The binder covers a largely helical surface of the bacterial fluorescence recovery protein, where an acidic patch lies beside exposed aromatic and small polar side chains.

Target: MLRDIKWSPSEKKIAREAFNKAHEREMESIKFSLYEKVAAIKKDKDIWELHNYLSERRDQVDSKYDYRYSVLLNVFARLIMEGFLFEDDLVGLSDEKIAIIDKFCSL

Starting binder: DLLKKIVKKIEKFLKENLDEIIKTGIRLLKKDPNGRGLRRFIQSIQRRYAKENGPMSIEAYKVLAARGKALAEKVKEIVKKEQ

This is the structural model for those sequences.
Amino acid sequence: MLRDIKWSPSEKKIAREAFNKAHEREMESIKFSLYEKVAAIKKDKDIWELHNYLSERRDQVDSKYDYRYSVLLNVFARLIMEGFLFEDDLVGLSDEKIAIIDKFCSL
Amino acid sequence: DLLKKIVKKIEKFLKENLDEIIKTGIRLLKKDPNGRGLRRFIQSIQRRYAKENGPMSIEAYKVLAARGKALAEKVKEIVKKEQ
């Protein structure tokens, strides 16, 4: 789908930084969620539910953070829709790339 | 239970700022009909919430993003009806 999109050296740098910022935001958010859930433990069952929650979060992070240029605009759109990436992080990407990301977000 | 508290807090913030958000959003969408200006503005509201409320859970991020998208759609509907 995105195979013919070219990435200049400056765009590759912007993309790597944006990808890393989104990942850092998500990991900090997982850390905070963990803190809240630990504080809310009341029953032994809650401990095992916390384990399941973290396993699900790991699966999501592992599948979502895919740094292949062929799918990267889709990755960015997903991260924007989930709130971990902002269009201000992508300043310097071509208008074509931003338009593609915007179109994915509207769907 | 935690989810309900997260939703209430975010909705309170958005209600307190709703008139500003809608008014500014309409102006930006009319100025830039492709919606890029509106989306950047809604994202700035999300960042303002995060700055004022500190670290956020995954659930809070998701709720905030979903509510921001809903506000953007509401703005689009208002502008469409005015045409």
């Amino acid at each position: 789908m995105l195979r013919d999109i070219k990435w200049s050296p400056s765009e590759k740098k912007i993309a790597r930084e944006a990808f890393n910022k989104a990942h850092e935001r998500e990991m900090e958010s997982i850390k905070f969620s963990l803190y809240e859930k630990v504080a809310a433990i009341k029953k032994d069952k809650d401990i095992w539910e916390l384990h399941n929650y973290l396993s699900e979060r790991r699966d999501q992070v592992d599948s979502k953070y895919d740094y292949r240029y062929s799918v990267l605009l889709n990755v960015f759109a997903r991260l924007i829709m989930e709130g971990f990436l902002f269009e201000d992080d992508l300043v310097g990407l071509s208008d074509e790339k931003i338009a593609i990301i915007d179109k994915f977000c509207s769907l | 239970d935690l989810l309900k508290k997260i939703v209430k807090k975010i909705e309170k913030f958005l209600k307190e700022n709703l008139d500003e958000i809608i008014k500014t959003g309409i102006r930006l969408l009319k100025k830039d009909p492709n919606g890029r200006g509106l989306r950047r503005f809604i994202q700035s509201i999300q960042r303002r919430y995060a700055k004022e409320n500190g670290p956020m859970s995954i659930e809070a991020y998701k709720v905030l993003a979903a509510r921001g998208k809903a506000l953007a759609e509401k703005v689009k509907e208002i502008v469409k009806k005015e045409q």

The binder's second helix sets arginines against the target's E87, D88, D95 and D102, while the following loop and third helix lie over the target's S29, F32, S33 and F84. All structures and binding effects here come from computation, not experiment. Each variant is built on, and compared with, the best so far, called the working design.

## Variant 1

Following R to F at position 36 and A to P at 65, predicted binding is greatly reduced. No reliable complex emerges. Phenylalanine cannot keep the arginine's salt bridge to target D95, and proline may disrupt the binder's third helix.

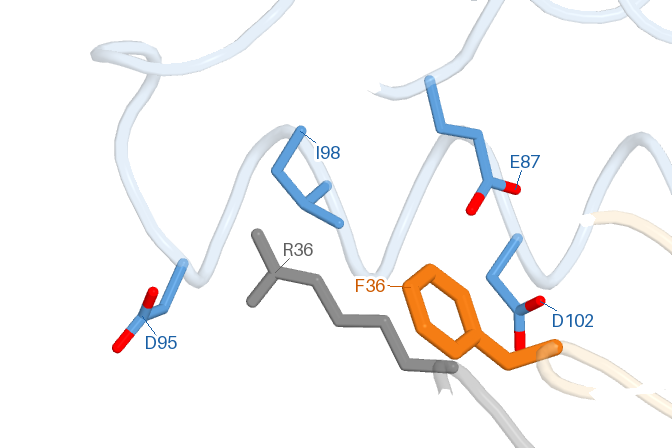
R to F at 36 near target D95 and I98, with the old side chain gray, the new orange and target residues blue. Only one of the repeated predictions is pictured each time, with dashes for its possible hydrogen bonds; the discussion ignores those that don't recur across predictions.

## Variant 2

In this binder, R to H at position 40 with P to V at 55 sharply reduces predicted binding. The binder's placement becomes uncertain. Histidine, usually neutral, is unlikely to keep the salt bridge to target D88, while valine removes a rigid proline resting on target F32.

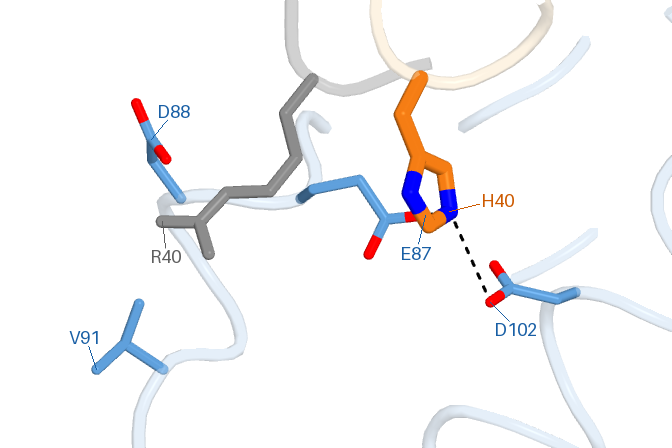
R to H at 40 near target E87 and D88.

## Variant 3

L to N at position 2 and R to Y at both 39 and 40 are evaluated together, and the computed call is strongly unfavorable. The model settles on no trustworthy arrangement. Binder L2 only grazed the target, so the likelier cost is losing salt bridges to target E87, D88 and D102.

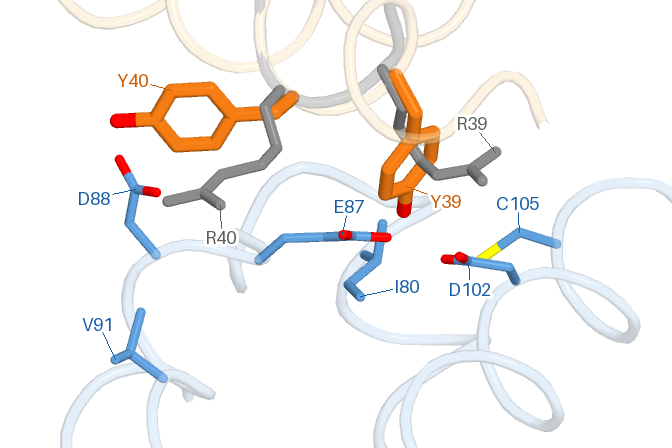
R to Y at 39 and 40, overlaid on the earlier pose, near target E87, D88 and D102.

## Variant 4

With L to M at position 2, R to D at 40 and M to Y at 56, predicted affinity falls steeply. The docking is unresolved. Aspartate would face target D88, plausibly turning attraction into repulsion.

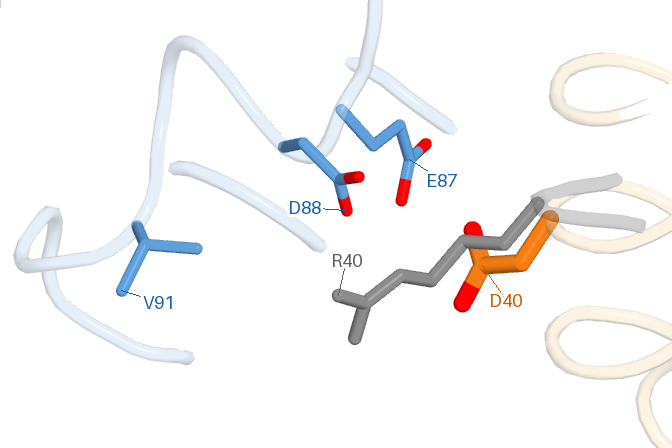
R to D at 40 near target E87 and D88.

## Variant 5

Following Q to I at position 43, P to Y at 55 and A to L at 65, modelled binding drops sharply. No dependable complex forms. Isoleucine cannot repeat the glutamine's hydrogen bond to the backbone of target E87, and the other edits add bulk that may not fit.

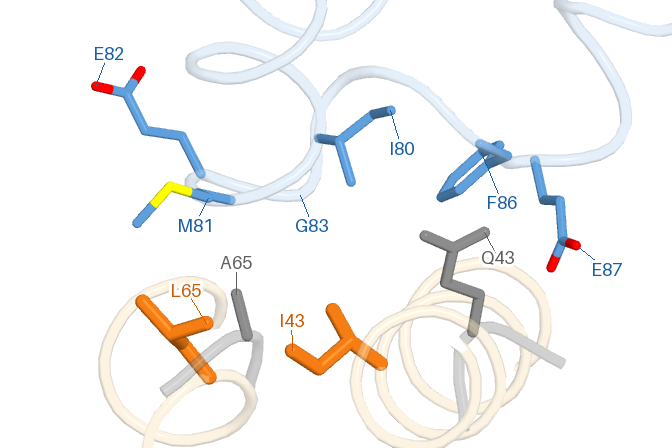
Q to I at 43 and A to L at 65 near target M81, F86 and E87.

## Variant 6

Here, Q to E at position 43 with R to M at 47 greatly reduces predicted binding. The binder finds no clear seat. Glutamate brings negative charge toward target E87, and methionine, though it might still pack against target F86, cannot pair with D88.

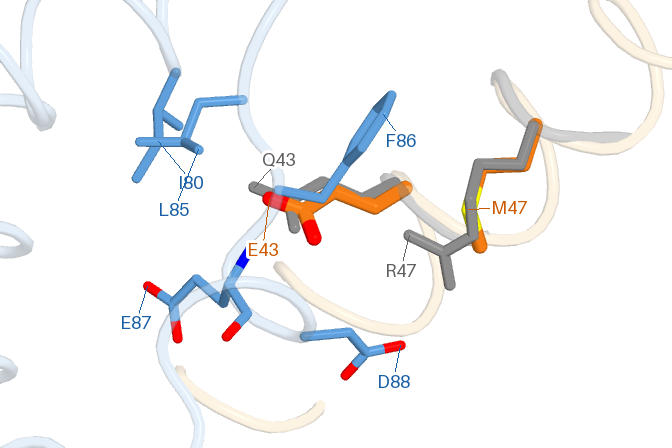
Q to E at 43 and R to M at 47, overlaid on the earlier pose, near target F86, E87 and D88.

## Variant 7

For R to N at position 39, S to Q at 57 and E to L at 59, the computed call is strongly unfavorable. The complex is poorly defined. Asparagine is too short and neutral to bridge target E87 and D102, and leucine cannot hydrogen-bond to target Y53.

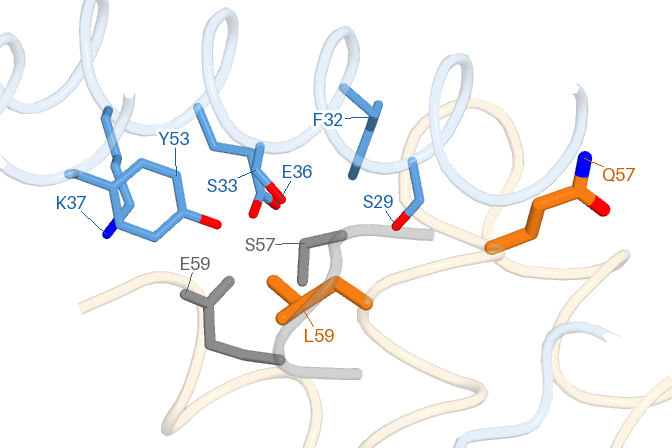
S to Q at 57 and E to L at 59, overlaid on the earlier pose, near target S33 and Y53.

## Variant 8

With R to L at position 47, M to D at 56 and A to R at 65, expected affinity falls a long way. No credible docking remains. Losing a salt bridge to target D88 may contribute; binder M56 bonded through its backbone, so its contacts explain little.

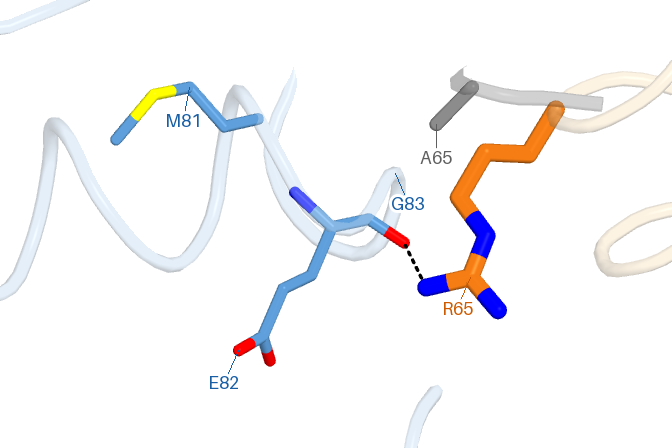
A to R at 65 near target M81, E82 and G83.

## Variant 9

Following M to L at position 56 and Y to R at 61, predicted binding is greatly enhanced, and this becomes the working design. Tyrosine only packed against target S29 and F84. Arginine keeps the F84 contact with its long stem and donates hydrogen bonds to S29 and the backbone of target G83. Leucine retains the backbone bond to S29.

Nearby, binder Q46 gains target G83 and F86, and binder E59 bonds to target S33, while binder S57 and I58 lose backbone bonds to S29. The arginine looks the likelier cause, though neither edit is tested alone.

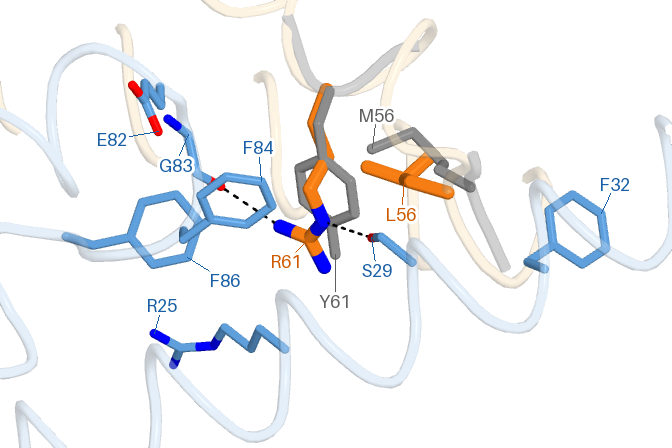
Y to R at 61 and M to L at 56 near target S29, G83 and F84.

## Variant 10

In this binder, R to Q at position 39 with E to Q at 59 sharply reduces modelled binding. The placement is again unreliable. Glutamine can hydrogen-bond but has no charge, so it cannot replace the salt bridges from 39 to target E87 and D102, or from 59 to target K37.

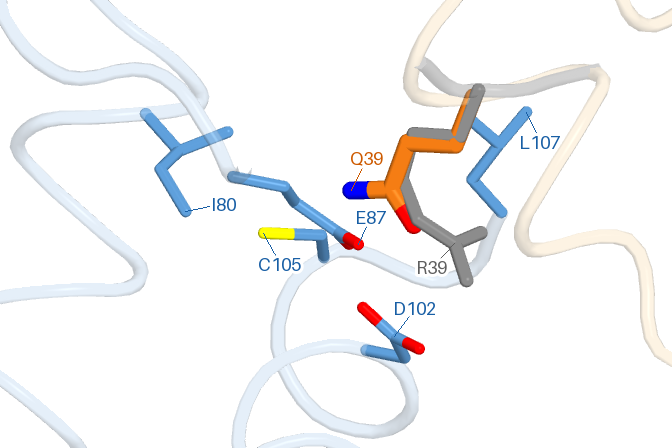
R to Q at 39, overlaid on the earlier pose, near target E87 and D102.

## Variant 11

K to E at position 62 and A to N at 65 together draw an unfavorable prediction. Glutamate removes a like-charge encounter with target R57 but hardly reaches it, and asparagine bonds to the backbone of target E82. Losses elsewhere, including binder R36's salt bridge to target D95, may outweigh this.

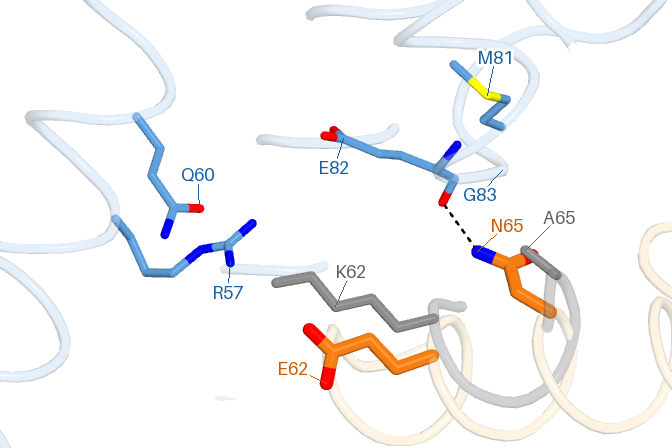
K to E at 62 and A to N at 65 near target R57 and E82.

## Variant 12

With L to F at position 2, S to Q at 57 and R to I at 61, predicted affinity falls. Phenylalanine loses the leucine's contact with target E36, while glutamine packs more widely than serine did. Isoleucine still touches target F84 but forfeits the hydrogen bonds to S29 and G83, suggesting that packing alone serves this site less well.

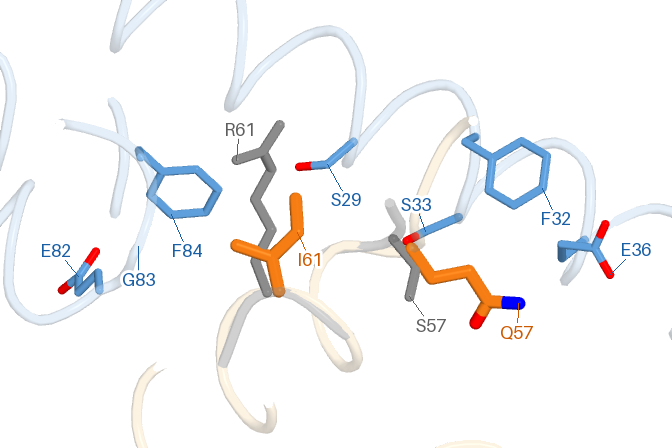
R to I at 61 and S to Q at 57 near target S29, F32, G83 and F84.

## Variant 13

Following L to Q at position 2, Q to N at 43 and A to M at 72, computed binding is greatly reduced. Glutamine bonds to target E36, asparagine keeps its predecessor's contacts with target F86 and E87, and methionine stays off the interface. Binder Q46 and E59 each lose a hydrogen bond, but the contacts hardly explain so large a drop.

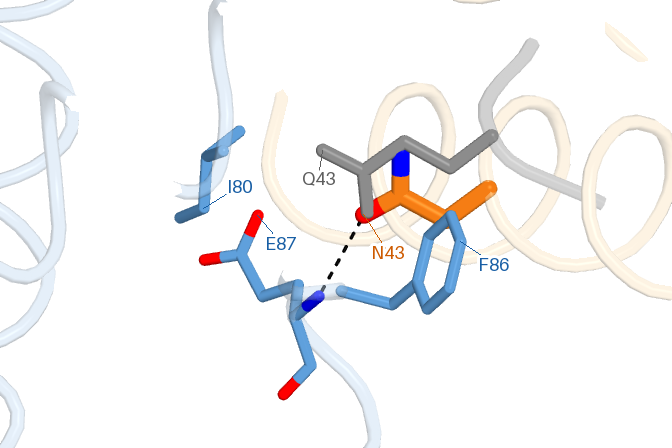
Q to N at 43 near target F86 and E87.

## Variant 14

Combining R to K at position 61, A to R at 65 and K to M at 69 reduces predicted binding. Lysine keeps the bond to target G83 but not to S29, perhaps because it lacks arginine's forked tip. The new arginine engages target M81, methionine makes no lasting contact, and binder R36 loses target D95 and I98.

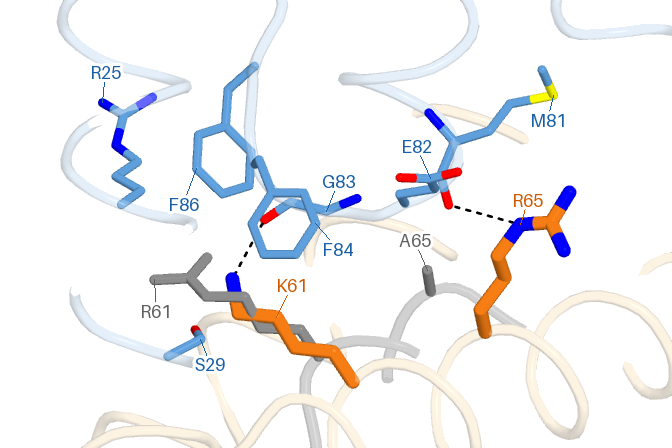
R to K at 61 and A to R at 65 near target S29, M81 and G83.

## Variant 15

For R to S at position 40, P to K at 55 and K to R at 69, the computed call is favorable, and all three are carried forward. Serine trades the salt bridge to target D88 for a hydrogen bond, so a positive charge is not essential there. Lysine packs against target F32 as proline did. At 69, where lysine only brushed target C105, arginine lies against target M81 and bonds to its backbone, a plausible source of the gain.

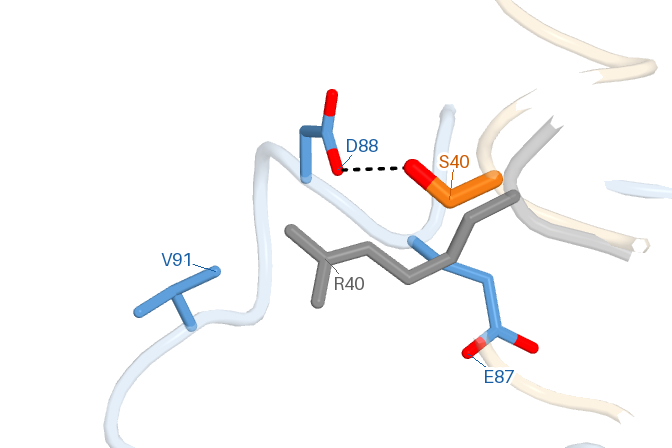
R to S at 40 near target E87 and D88.

## Variant 16

With K to E at position 62 and K to I at 74, expected affinity falls. Glutamate now forms a salt bridge with target R57, but the lysine's packing against target E82 is gone, as is binder R36's bond to the backbone of target D95. Position 74 stays off the interface, so any effect there is presumably indirect.

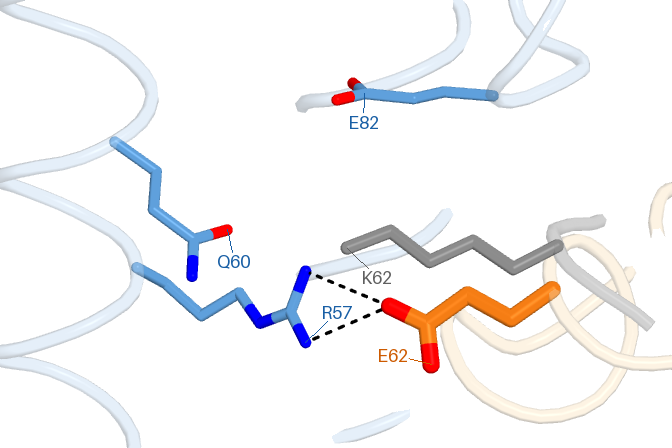
K to E at 62 near target R57 and E82.

## Variant 17

Following R to L at position 47, L to V at 56 and E to R at 59, predicted binding is far weaker. The model cannot place the binder with certainty. Leucine gives up the salt bridge to target D88, and arginine replaces an acceptor for target S33 and Y53 with positive charge near target K37.

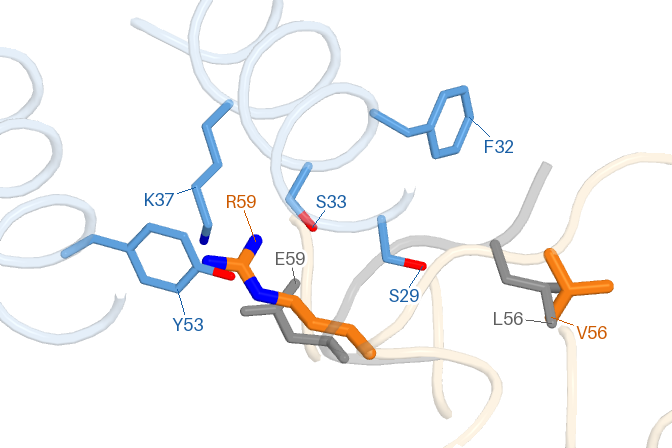
E to R at 59 and L to V at 56, overlaid on the earlier pose, near target S33, K37 and Y53.

## Variant 18

In this binder, R to N at position 39 with K to M at 62 greatly reduces computed binding. No convincing complex appears. Methionine would remove the like charge beside target R57, but losing the salt bridges to target E87 and D102 probably matters more.

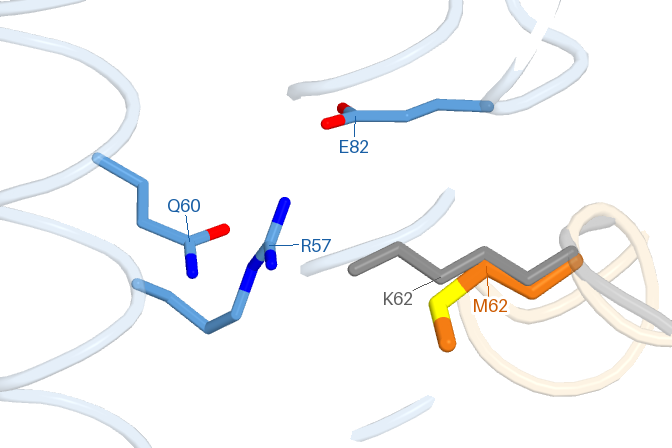
K to M at 62, overlaid on the earlier pose, near target R57 and E82.

## Variant 19

S to R at position 40 and K to P at 55 receive a favorable prediction, and both are kept. Arginine restores the salt bridge to target D88, proline rests on target F32, and binder R47 gains packing against target F86, though binder Q46 loses its bond to target G83. These reversions leave K to R at 69 as the only difference from variant 9, indicating that it drove the gain in variant 15.

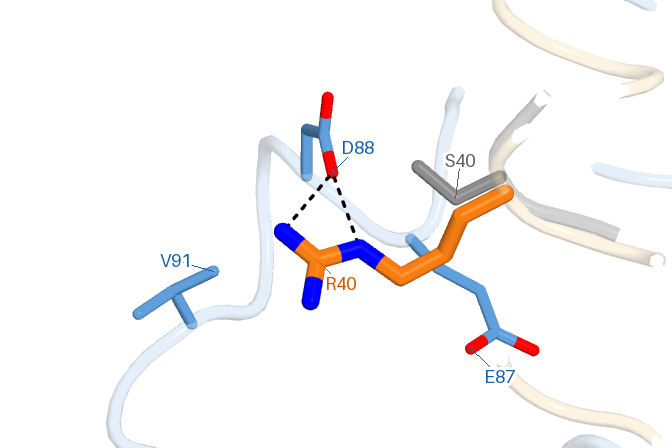
S to R at 40 near target E87 and D88.

## What the target wants

The best design is variant 19: DLLKKIVKKIEKFLKENLDEIIKTGIRLLKKDPNGRGLRRFIQSIQRRYAKENGPLSIEARKVLAARGRALAEKVKEIVKKEQ

It carries M to L at 56, Y to R at 61 and K to R at 69, and is predicted to bind far better than the starting binder, through a confidently modelled interface.

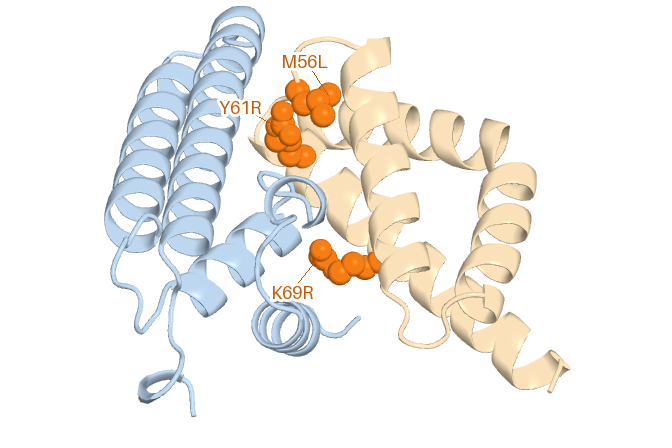
The final complex, with the target pale blue, the binder pale orange and side chains that differ from the start as orange spheres.

The predictions favor arginines at binder positions 36, 39, 40 and 47 facing the target's acidic patch, although serine is tolerated at 40. They also favor arginines at 61 and 69, which both pack and donate hydrogen bonds to the target backbone at G83 and M81. Binder Q43 likewise combines packing with a backbone bond, binder P55 and I58 supply nonpolar contact with target F32 and F84, and binder E59 accepts hydrogen bonds from target S33 and Y53.

Although most edits came in groups, the predictions argue against removing the charge at 39, 47 or 59, placing acids opposite the acidic patch, or replacing the small alanine at 65. They also favor keeping lysine at 62, despite its like-charged neighbor, target R57.